Target, the DUF2187 domain-containing protein from Oenococcus: MPLKPNELAEQNSRFRVGDVLLAEPYGGLQHPITGQVERIYEHSLLIEITDNQKDDQITVTEMNHRAVVPMDSVEIIKRGPKPKKTETDDDA
Starting binder, a nanobody: QVQLQESGGGLVQAGGSLRLSCAASGSDVSDYPMGWYRQAPGKQREFVAISGLRRIIYAGSVKGRFTISRDNAKNTVYLQMNSLEPEDTAVYYCNVYDEDGNYWGQGTQVTVSA

Here is the predicted structure of the unmutated complex.
């Protein structure tokens, strides 16, 4: 019955897996990064880095293209997959 | 389709200020993040600022000097650039992030002389 903290956080979060976000510089990074959410924790997100400034490329490679970023340091720029309405009906 | 038109670029001396505007047309962009990028000759395009739905994020090199803002009634995003330095010289591009990807303007030149 009791969910683990990260499972409860994911269930109730404003984020979802698959969201693409821009995150403020983190750790050894000098510039903001773009990443896709893989896992949602209570106060942070595991993201796969999908875009970064050239000056950070070595650091991103050393991080294996993964980062744990605070939720208060990000902006969602694309939501993960949404349900689609059926267009073939057009309510005609 | 969103179309973006930047304006406000020009030549300015170091220490000066400029205000860039980016007007969107073809669709209401109020519900999408909008931002600014720049590209100097011989360099890759780099992030400057984003006005998101929940927060504003700046590149470290411009934080404290640049301010992004929006006027949703005018479907427009602005970039106020203060304390300009020669290293800020670039073509500045506006963009909007919608569900299907990124839309870009054609850019406006900013040149900062020493």
């Amino acid at each position: 019955m009791p969910l683990k903290p990260n499972e409860l956080a994911e269930q109730n979060s404003r984020f979802r897996v698959g969201d693409v976000l821009l995150a403020e510089p983190y750790g050894g990074l000098q510039h903001p990064i773009t990443g896709q959410v893989e896992r949602i924790y209570e106060h942070s997100l595991l993201i796969e880095i999908t875009d970064n400034q050239k000056d950070d490329q070595i650091t991103v490679t050393e991080m294996n293209h993964r980062a744990v970023v605070p939720m208060d340091s990000v902006e969602i720029i694309k939501r993960g997959p949404k349900p689609k309405k059926t267009e073939t009906d057009d309510d005609a | 389709q969103v179309q973006l038109q930047e304006s406000g670029g020009g030549l300015v001396q170091a220490g000066g200020s400029l205000r860039l505007s980016c007007a969107a047309s073809g669709s209401d962009v109020s519900d999408y993040p909008m931002g600014w990028y720049r590209q100097a000759p011989g360099k890759q395009r780099e992030f400057v600022a984003i006005s998101g739905l929940r927060r504003i994020i700046y590149a470290g090199s411009v934080k404290g000097r640049f301010t992004i803002s929006r006027d949703n009634a005018k479907n427009t995003v602005y970039l106020q650039m203060n304390s300009l330095e020669p290293e800020d010289t670039a073509v500045y591009y506006c963009n909007v992030y919608d569900e299907d990807g990124n839309y870009w303007g054609q850019g406006t030149q900013v040149t900062v002389s020493a």

Nothing here was tested at the bench: the structures are computed, and every effect on binding is a model's prediction. Residues are numbered sequentially along each chain.

### Gly52Met

Q: Gly52 sits in the binder's CDR2 and has no side chain. Does predicted binding survive Gly52Met intact?

A: No, it is predicted to weaken, so Gly52 stays. In the starting design, Gly52 only just reaches the target's Glu75. With methionine there, the model no longer settles on a reliable placement for the complex, so there are no new contacts to compare. One inference is that a long side chain is too bulky for a spot that glycine fills with almost nothing.

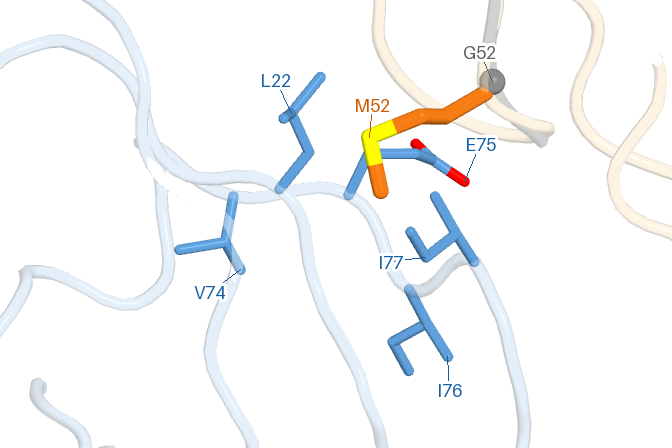
Close-up of Gly52Met, laid onto the earlier design's pose, with the old side chain in gray, the new one in orange and target residues, including Glu75 and Ile77, in blue. Only one of the repeated predictions is pictured each time, with dashes for its possible hydrogen bonds; the discussion ignores those that don't recur across predictions.

### Arg55Ile

Q: Arg55, also in CDR2, is long and positively charged; isoleucine is shorter and greasy. Does Arg55Ile disrupt the binder's modelled association with the target?

A: No, association is predicted to be promoted, and Ile55 is carried forward. This is despite real losses: Arg55 forms a salt bridge with the target's Glu24, and its side chain hydrogen-bonds to the backbone of Asp72. Ile55 gives up both, but still lies against Ser73 and Val74, and its backbone keeps a hydrogen bond to Glu75. Elsewhere, the binder's Pro33 shifts its contact from Ile77 to Glu75. Perhaps a hydrophobic side chain simply suits Val74 better than a charged one does.

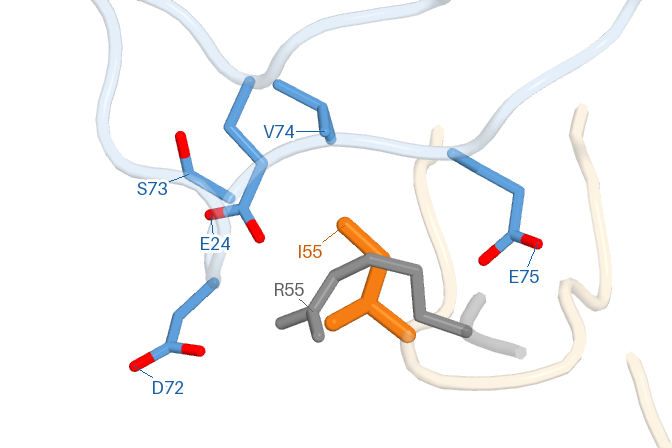
Close-up of Arg55Ile, with target residues Glu24, Asp72, Ser73, Val74 and Glu75.

### Ile55Asn

Q: The same position now goes from greasy to polar. True or false: relative to the best design so far, Ile55Asn would favor binding to the target?

A: False; it is predicted to disfavor binding, and Ile55 is kept. Ile55 touches Ser73 and Val74 on the target, while its backbone bonds to Glu75. For the asparagine variant, the model finds no arrangement it trusts, so the fate of those contacts is unknown. A likely reason is polarity: an amide is a poor partner for Val74.

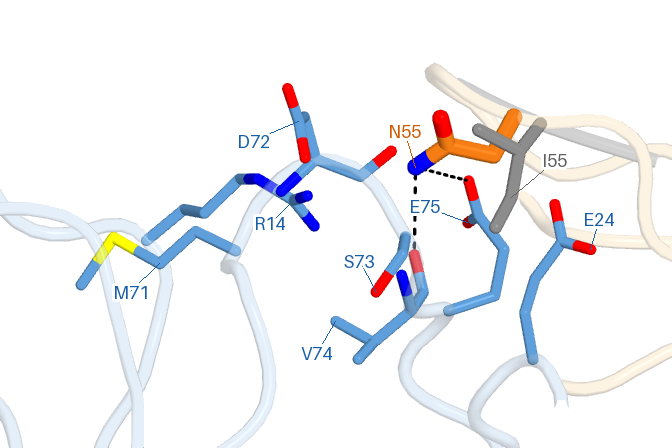
Close-up of Ile55Asn, with target residues including Asp72, Ser73, Val74 and Glu75.

### Pro33Leu

Q: Pro33 lies in CDR1, and leucine is larger and more flexible. For the Pro33Leu variant, what is the direction of any predicted change in binding?

A: Sharply downward: binding is predicted to deteriorate by a large margin, and Pro33 remains. In the best design so far, Pro33 rests against the target's Glu75. The leucine variant yields no dependable pose, so the contacts cannot say what fails. Both side chains are hydrophobic, which hints that size or flexibility matters here more than greasiness.

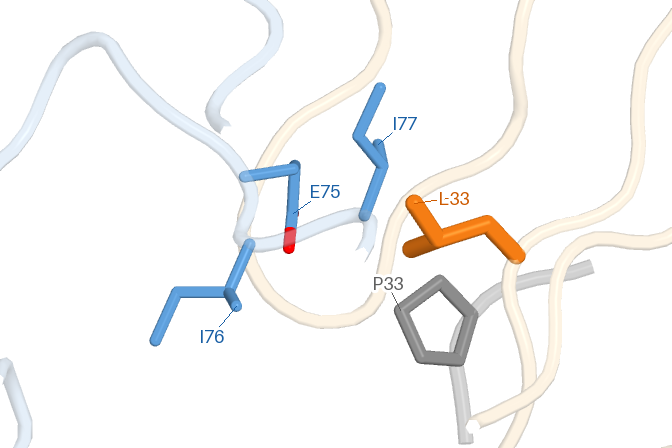
Close-up of Pro33Leu, with target residues Glu75, Ile76 and Ile77.

### Tyr97Asn

Q: Tyr97 is an aromatic residue in CDR3; asparagine is small and polar. Is the Tyr97Asn variant predicted to bind the target more tightly than the best design so far?

A: No; binding is predicted to be weaker, and Tyr97 stays. Yet the contact list grows. Tyr97 meets the target's Ile77, whereas Asn97 meets both Ile77 and Lys78, and the binder's Ile55 adds a contact with Glu75. More neighbors evidently need not mean a better interface. The probable cost is the loss of a broad aromatic ring beside the greasy Ile77.

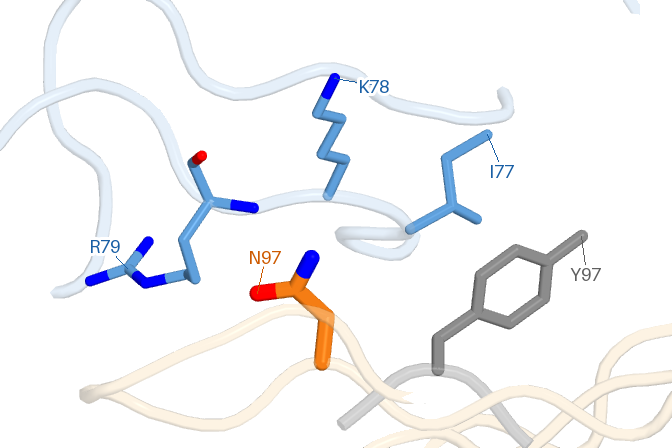
Close-up of Tyr97Asn, with target residues Ile77, Lys78 and Arg79.

### Pro33Ala/Tyr97Met

Q: Two loops change together: CDR1 receives a smaller residue, and CDR3 swaps its ring for a flexible, hydrophobic chain. Does predicted binding survive Pro33Ala/Tyr97Met intact?

A: No, it is predicted to weaken, and neither mutation is kept. Before the change, Pro33 touches the target's Glu75 and Tyr97 touches Ile77. Afterwards the model has no firm placement to offer. The pair cannot be untangled, since either mutation, or both, could be responsible. The result is at least compatible with a need for proline at 33 and an aromatic ring at 97.

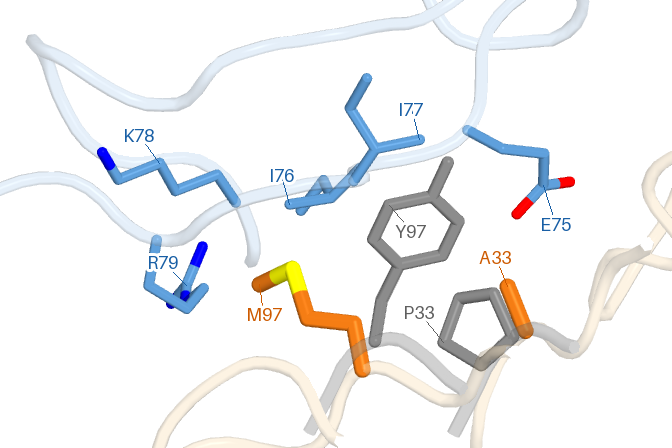
Close-up of Pro33Ala/Tyr97Met, with target residues including Glu75, Ile76 and Ile77.

### Ala59Leu

Q: Ala59, near the end of CDR2, is small; leucine extends the same hydrophobic character. Does Ala59Leu disrupt the modelled association with the target?

A: No, association is predicted to be strongly promoted, and Leu59 joins the best design so far. Ala59 comes only marginally near the target's Pro32. Leu59 reaches His31 and Gln53 instead. Around it, the backbone of the binder's Gly60 gains a hydrogen bond to His31 and Ile55 gains contact with Glu75, though Pro33 lets go of Glu75. The simplest inference is that the larger side chain fills space that alanine leaves unused.

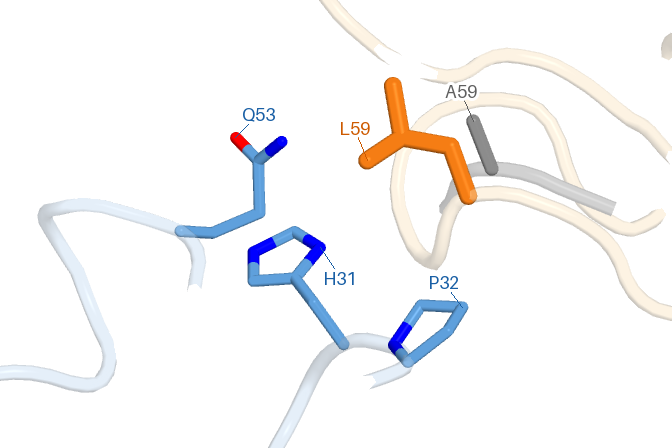
Close-up of Ala59Leu, with target residues His31, Pro32 and Gln53.

### Ile50Leu/Ile55Val

Q: Both CDR2 mutations keep a hydrophobic side chain: one alters its shape, the other trims it slightly. True or false: relative to the best design so far, Ile50Leu/Ile55Val would favor binding to the target?

A: True, by prediction, and both mutations are carried forward. Ile50 touches Leu22 of the target; Leu50 touches Leu22 and Glu75. Val55 keeps all of Ile55's side-chain neighbors, Glu24, Ser73, Val74 and Glu75, although the backbone hydrogen bond to Glu75 is no longer seen. Pro33 also returns to Glu75. The gain may come from a better hydrophobic fit, but the pair does not show which mutation provides it.

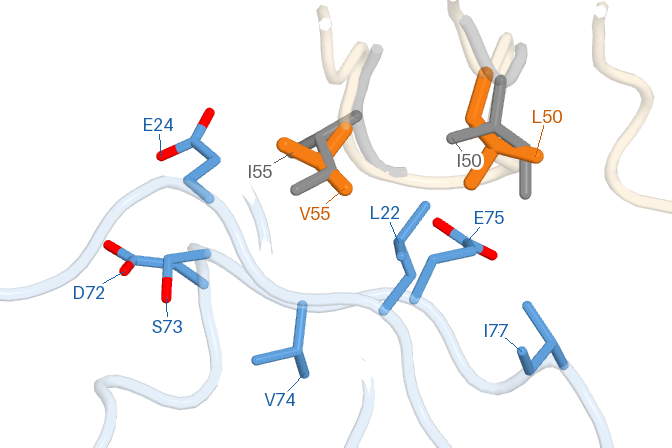
Close-up of Ile50Leu/Ile55Val, with target residues including Leu22, Glu24, Val74 and Glu75.

### Val55Gly

Q: Glycine removes the side chain at 55 altogether. For the Val55Gly variant, what is the direction of any predicted change in binding?

A: Downward, and by a large margin, so Val55 stays. Val55 lies among the target's Glu24, Ser73, Val74 and Glu75. Glycine has no side chain to offer them, and the model loses confidence in the whole pose. The inference is that this position needs hydrophobic bulk, in keeping with the earlier predicted loss on changing Ile55 to asparagine.

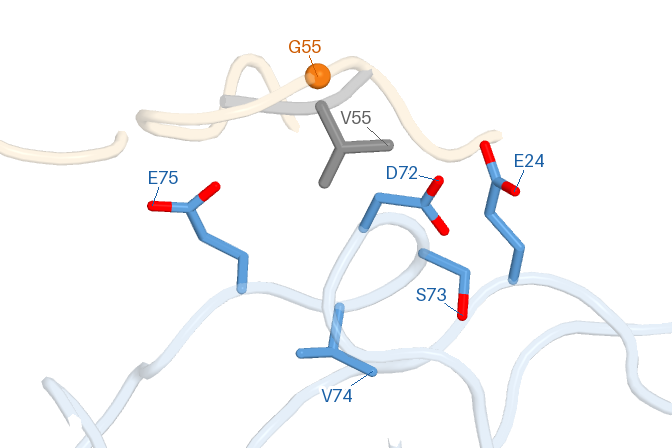
Close-up of Val55Gly, laid onto the earlier design's pose, with target residues Glu24, Asp72, Ser73, Val74 and Glu75.

### Ile57His

Q: Ile57 is a hydrophobic CDR2 residue, and histidine brings a polar ring. Is the Ile57His variant predicted to bind the target more tightly than the best design so far?

A: No; binding is predicted to be much weaker, and Ile57 is retained. This side chain has an extensive set of neighbors on the target: Leu22, Ala23, Glu24 and Pro32. No trustworthy pose emerges for the histidine variant. Since most of those neighbors are nonpolar, histidine's polarity is the likeliest problem.

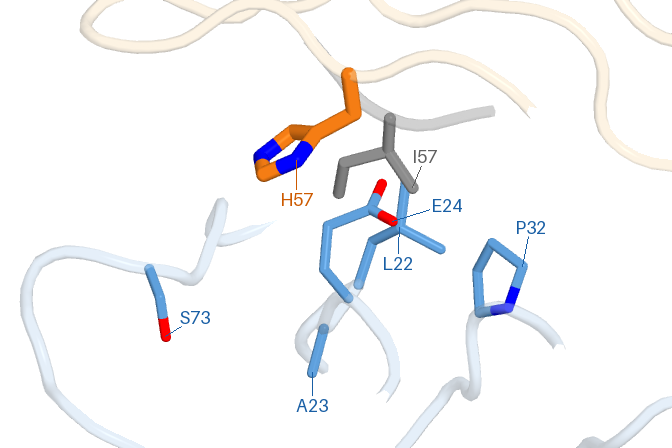
Close-up of Ile57His, with target residues including Leu22, Ala23, Glu24 and Pro32.

### Arg54Ile/Tyr58His

Q: In CDR2, one mutation removes a positive charge and the other replaces a tyrosine with histidine. Does predicted binding survive Arg54Ile/Tyr58His intact?

A: No, it is predicted to weaken greatly, and neither mutation is kept. The contacts do not readily explain why. Arg54 sits against the target's Arg14, a meeting of like charges, and its backbone bonds to Glu75. Ile54 keeps the Arg14 contact and that backbone bond, and adds contacts with Asp72 and Glu75. Residue 58 stays at the fringe near Pro32 either way. Pro33 loses Glu75, which seems a small change for so large a drop, and the two mutations cannot be separated.

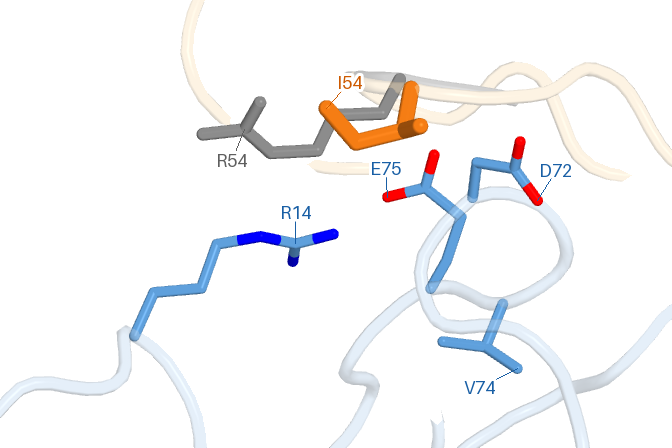
Close-up of Arg54Ile from the Arg54Ile/Tyr58His variant, with target residues Arg14, Asp72, Val74 and Glu75.

### Leu50Phe/Leu59Gln

Q: Here one CDR2 leucine becomes a bulky aromatic residue and another becomes polar. Does Leu50Phe/Leu59Gln disrupt the modelled association with the target?

A: Yes, association is predicted to be badly disrupted, and both leucines stay. Leu50 touches the target's Leu22 and Glu75, while Leu59 touches His31 and Gln53. The double variant has no pose the model stands behind. Phenylalanine may be too large at 50, or glutamine too polar at 59; the pair leaves that open.

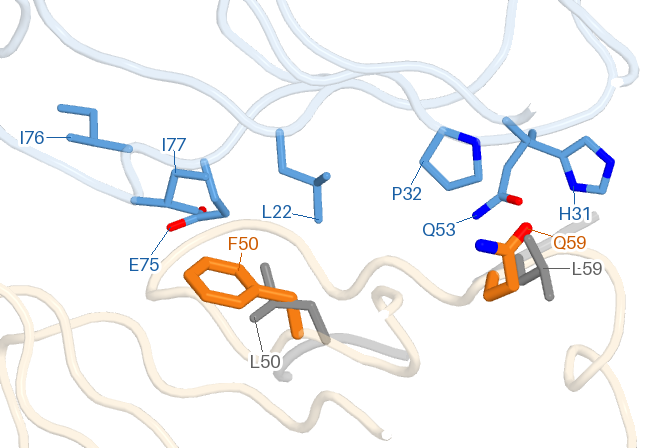
Close-up of Leu50Phe/Leu59Gln, with target residues including Leu22, His31, Gln53 and Glu75.

### Arg54Asp

Q: Arg54 faces a target arginine, and aspartate would reverse its charge. True or false: relative to the best design so far, Arg54Asp would favor binding to the target?

A: False; it is predicted to disfavor binding strongly, and Arg54 remains. An attraction between Asp54 and the target's Arg14 looks plausible on paper, but the model produces no reliable pose in which to see it. Arg54 also bonds through its backbone to Glu75, so a negative charge at 54 would sit near a negative target residue. That repulsion is a possible reason.

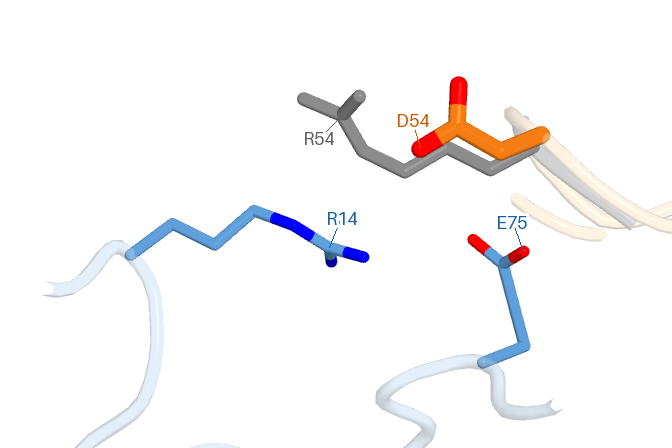
Close-up of Arg54Asp, laid onto the earlier design's pose, with target residues Arg14 and Glu75.

### Ile56Leu

Q: Ile56 is in CDR2, and leucine has the same size and greasiness in a different shape. For the Ile56Leu variant, what is the direction of any predicted change in binding?

A: No directional change: binding is predicted to stay about the same, and the best design so far keeps Ile56. Both side chains lie at the edge of the interface, with only a marginal approach to the target's Glu24. A conservative swap at a position with so little contact would be expected to matter little.

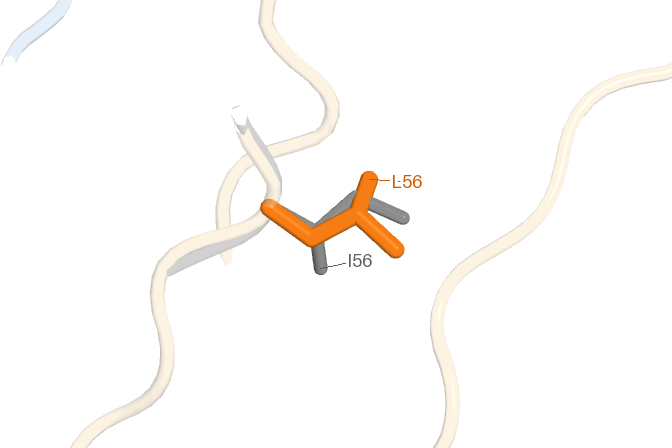
Close-up of Ile56Leu, with no target residue near enough to be drawn.

### Arg54Phe

Q: Position 54 now trades its charge for an aromatic ring. Is the Arg54Phe variant predicted to bind the target more tightly than the best design so far?

A: No, binding is predicted to be essentially unchanged, and Arg54 is kept. Phe54 still lies against the target's Arg14, adds a contact with Glu75 and retains the backbone hydrogen bond to Glu75. Pro33, however, loses its own contact with Glu75. Losing the positive charge is therefore not costly in itself, perhaps because that charge faces another positive one.

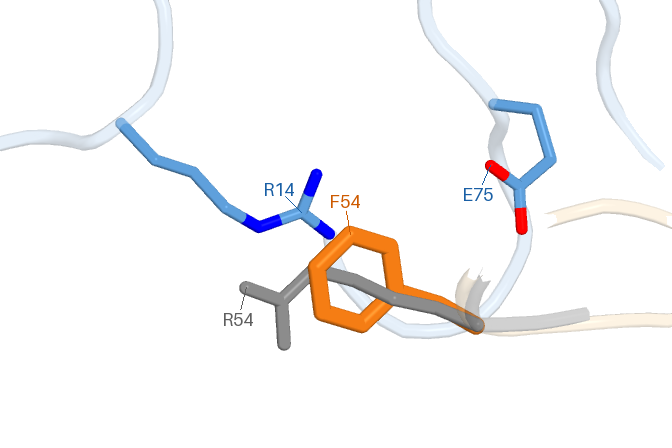
Close-up of Arg54Phe, with target residues Arg14 and Glu75.

### Ile56Lys

Q: Lysine puts a positive charge at position 56, in the neighborhood of the target's Glu24. Does predicted binding survive Ile56Lys intact?

A: No, it is predicted to weaken greatly, and Ile56 stays. Lys56 gains no salt bridge; like Ile56, it makes only a marginal approach to Glu24. The visible change is next door, where the binder's Val55 loses its contacts with Glu24 and Val74. Perhaps the long, charged side chain disturbs its hydrophobic neighbor.

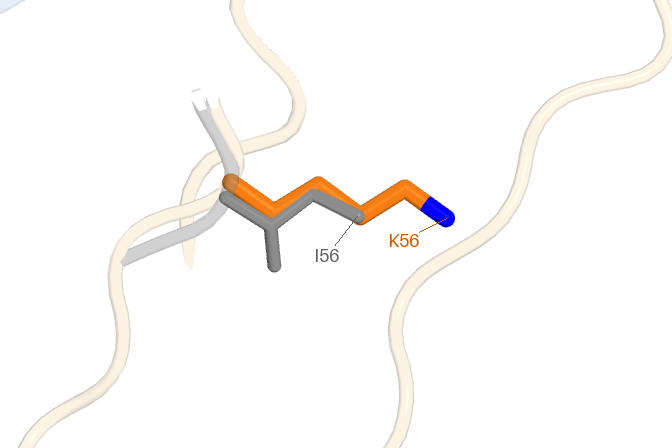
Close-up of Ile56Lys, with no target residue near enough to be drawn.

### Leu53Ile/Tyr97Thr

Q: A mild hydrophobic swap in CDR2 accompanies the loss of the CDR3 ring. Does Leu53Ile/Tyr97Thr disrupt the modelled association with the target?

A: Yes, association is predicted to be disrupted, and neither mutation is kept. On paper there are gains: Thr97 still touches the target's Ile77 and its side chain hydrogen-bonds to that residue's backbone, while the binder's Glu99 forms a salt bridge with Arg79. Residue 53 keeps its backbone bond to Glu75, but Pro33 loses contact with Glu75. Loss of the aromatic ring may outweigh the new polar contacts, though Leu53Ile cannot be excluded as a cause.

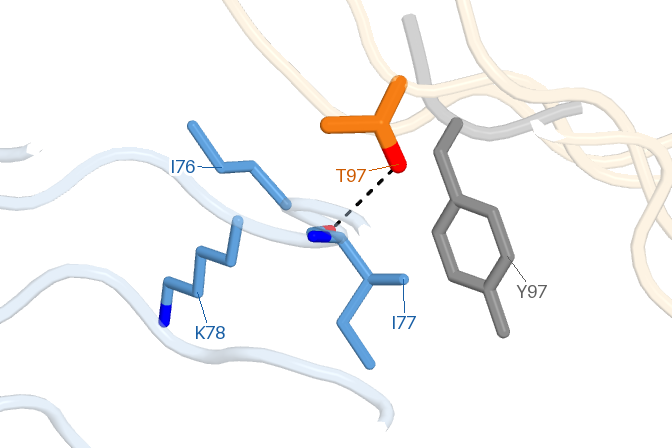
Close-up of Tyr97Thr from the Leu53Ile/Tyr97Thr variant, with target residues Ile76, Ile77 and Lys78.

### Leu50Asn

Q: Asparagine is close to leucine in size but polar. True or false: relative to the best design so far, Leu50Asn would favor binding to the target?

A: False; it is predicted to disfavor binding, and Leu50 is retained. Asn50 still touches the target's Leu22 but loses Glu75. The binder's Glu46 gains a hydrogen bond to Gln53, which evidently does not compensate. The likely reason is a polar group set against the greasy Leu22.

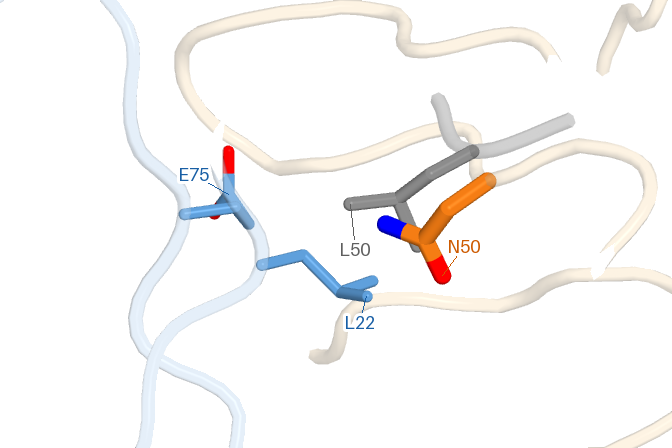
Close-up of Leu50Asn, with target residues Leu22 and Glu75.

### Tyr97Arg

Q: Arginine is long and charged, with no aromatic ring of tyrosine's kind. For the Tyr97Arg variant, what is the direction of any predicted change in binding?

A: Downward: binding is predicted to deteriorate, and Tyr97 stays. Arg97 still touches the target's Ile77, and its side chain adds a hydrogen bond to that residue's backbone. As with asparagine, extra contact does not rescue the variant. An uncharged aromatic ring probably suits Ile77 better.

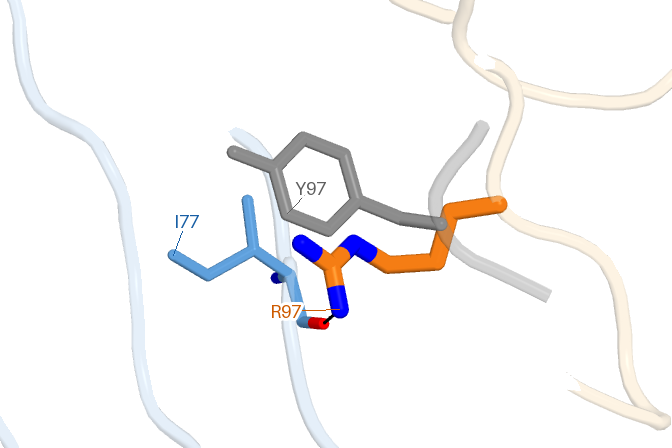
Close-up of Tyr97Arg, with target residue Ile77.

### The overall best

The best design overall carries Ile50Leu, Arg55Val and Ala59Leu relative to the start, and is predicted to bind far better than the starting design.

Final binder: QVQLQESGGGLVQAGGSLRLSCAASGSDVSDYPMGWYRQAPGKQREFVALSGLRVIIYLGSVKGRFTISRDNAKNTVYLQMNSLEPEDTAVYYCNVYDEDGNYWGQGTQVTVSA

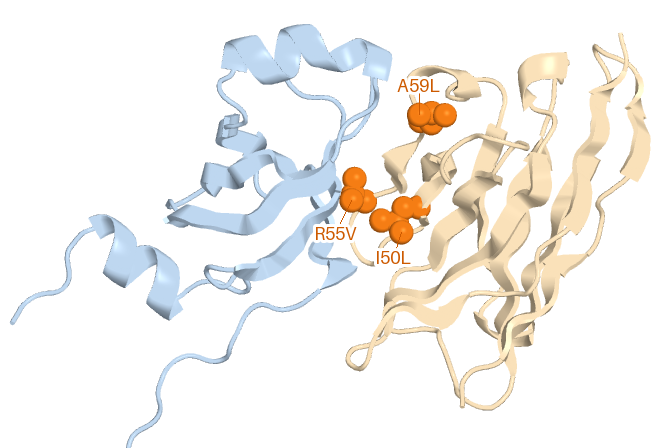
The whole final complex, with the target in pale blue, the binder in pale orange and the side chains that differ from the start as orange spheres.

### What this target wants from a binder

The predictions favor a hydrophobic CDR2 laid across the target's Leu22, Pro32 and Val74. Position 55 should be a mid-sized greasy residue, valine or isoleucine; arginine is worse there despite its salt bridge, and asparagine and glycine also lose. Position 57 favors isoleucine over histidine. Position 59 gains greatly from leucine in place of alanine, reaching His31 and Gln53. Position 50 suits leucine and not asparagine; phenylalanine is doubtful, having been tried only alongside a change at 59.

Around that core, Pro33 is best left alone, as leucine there is costly, and Gly52 should stay small. Position 97 favors tyrosine against Ile77: asparagine and arginine each weaken predicted binding, while methionine and threonine appear only in losing pairs. At 54, arginine and phenylalanine serve about equally and aspartate does badly; isoleucine was tried only in a losing pair. At 56, isoleucine and leucine are interchangeable, but lysine is harmful.

The broader lesson is to avoid placing polar or charged side chains against the greasy patches, even where a new hydrogen bond looks tempting. In these predictions, a longer list of contacts does not reliably mean better binding.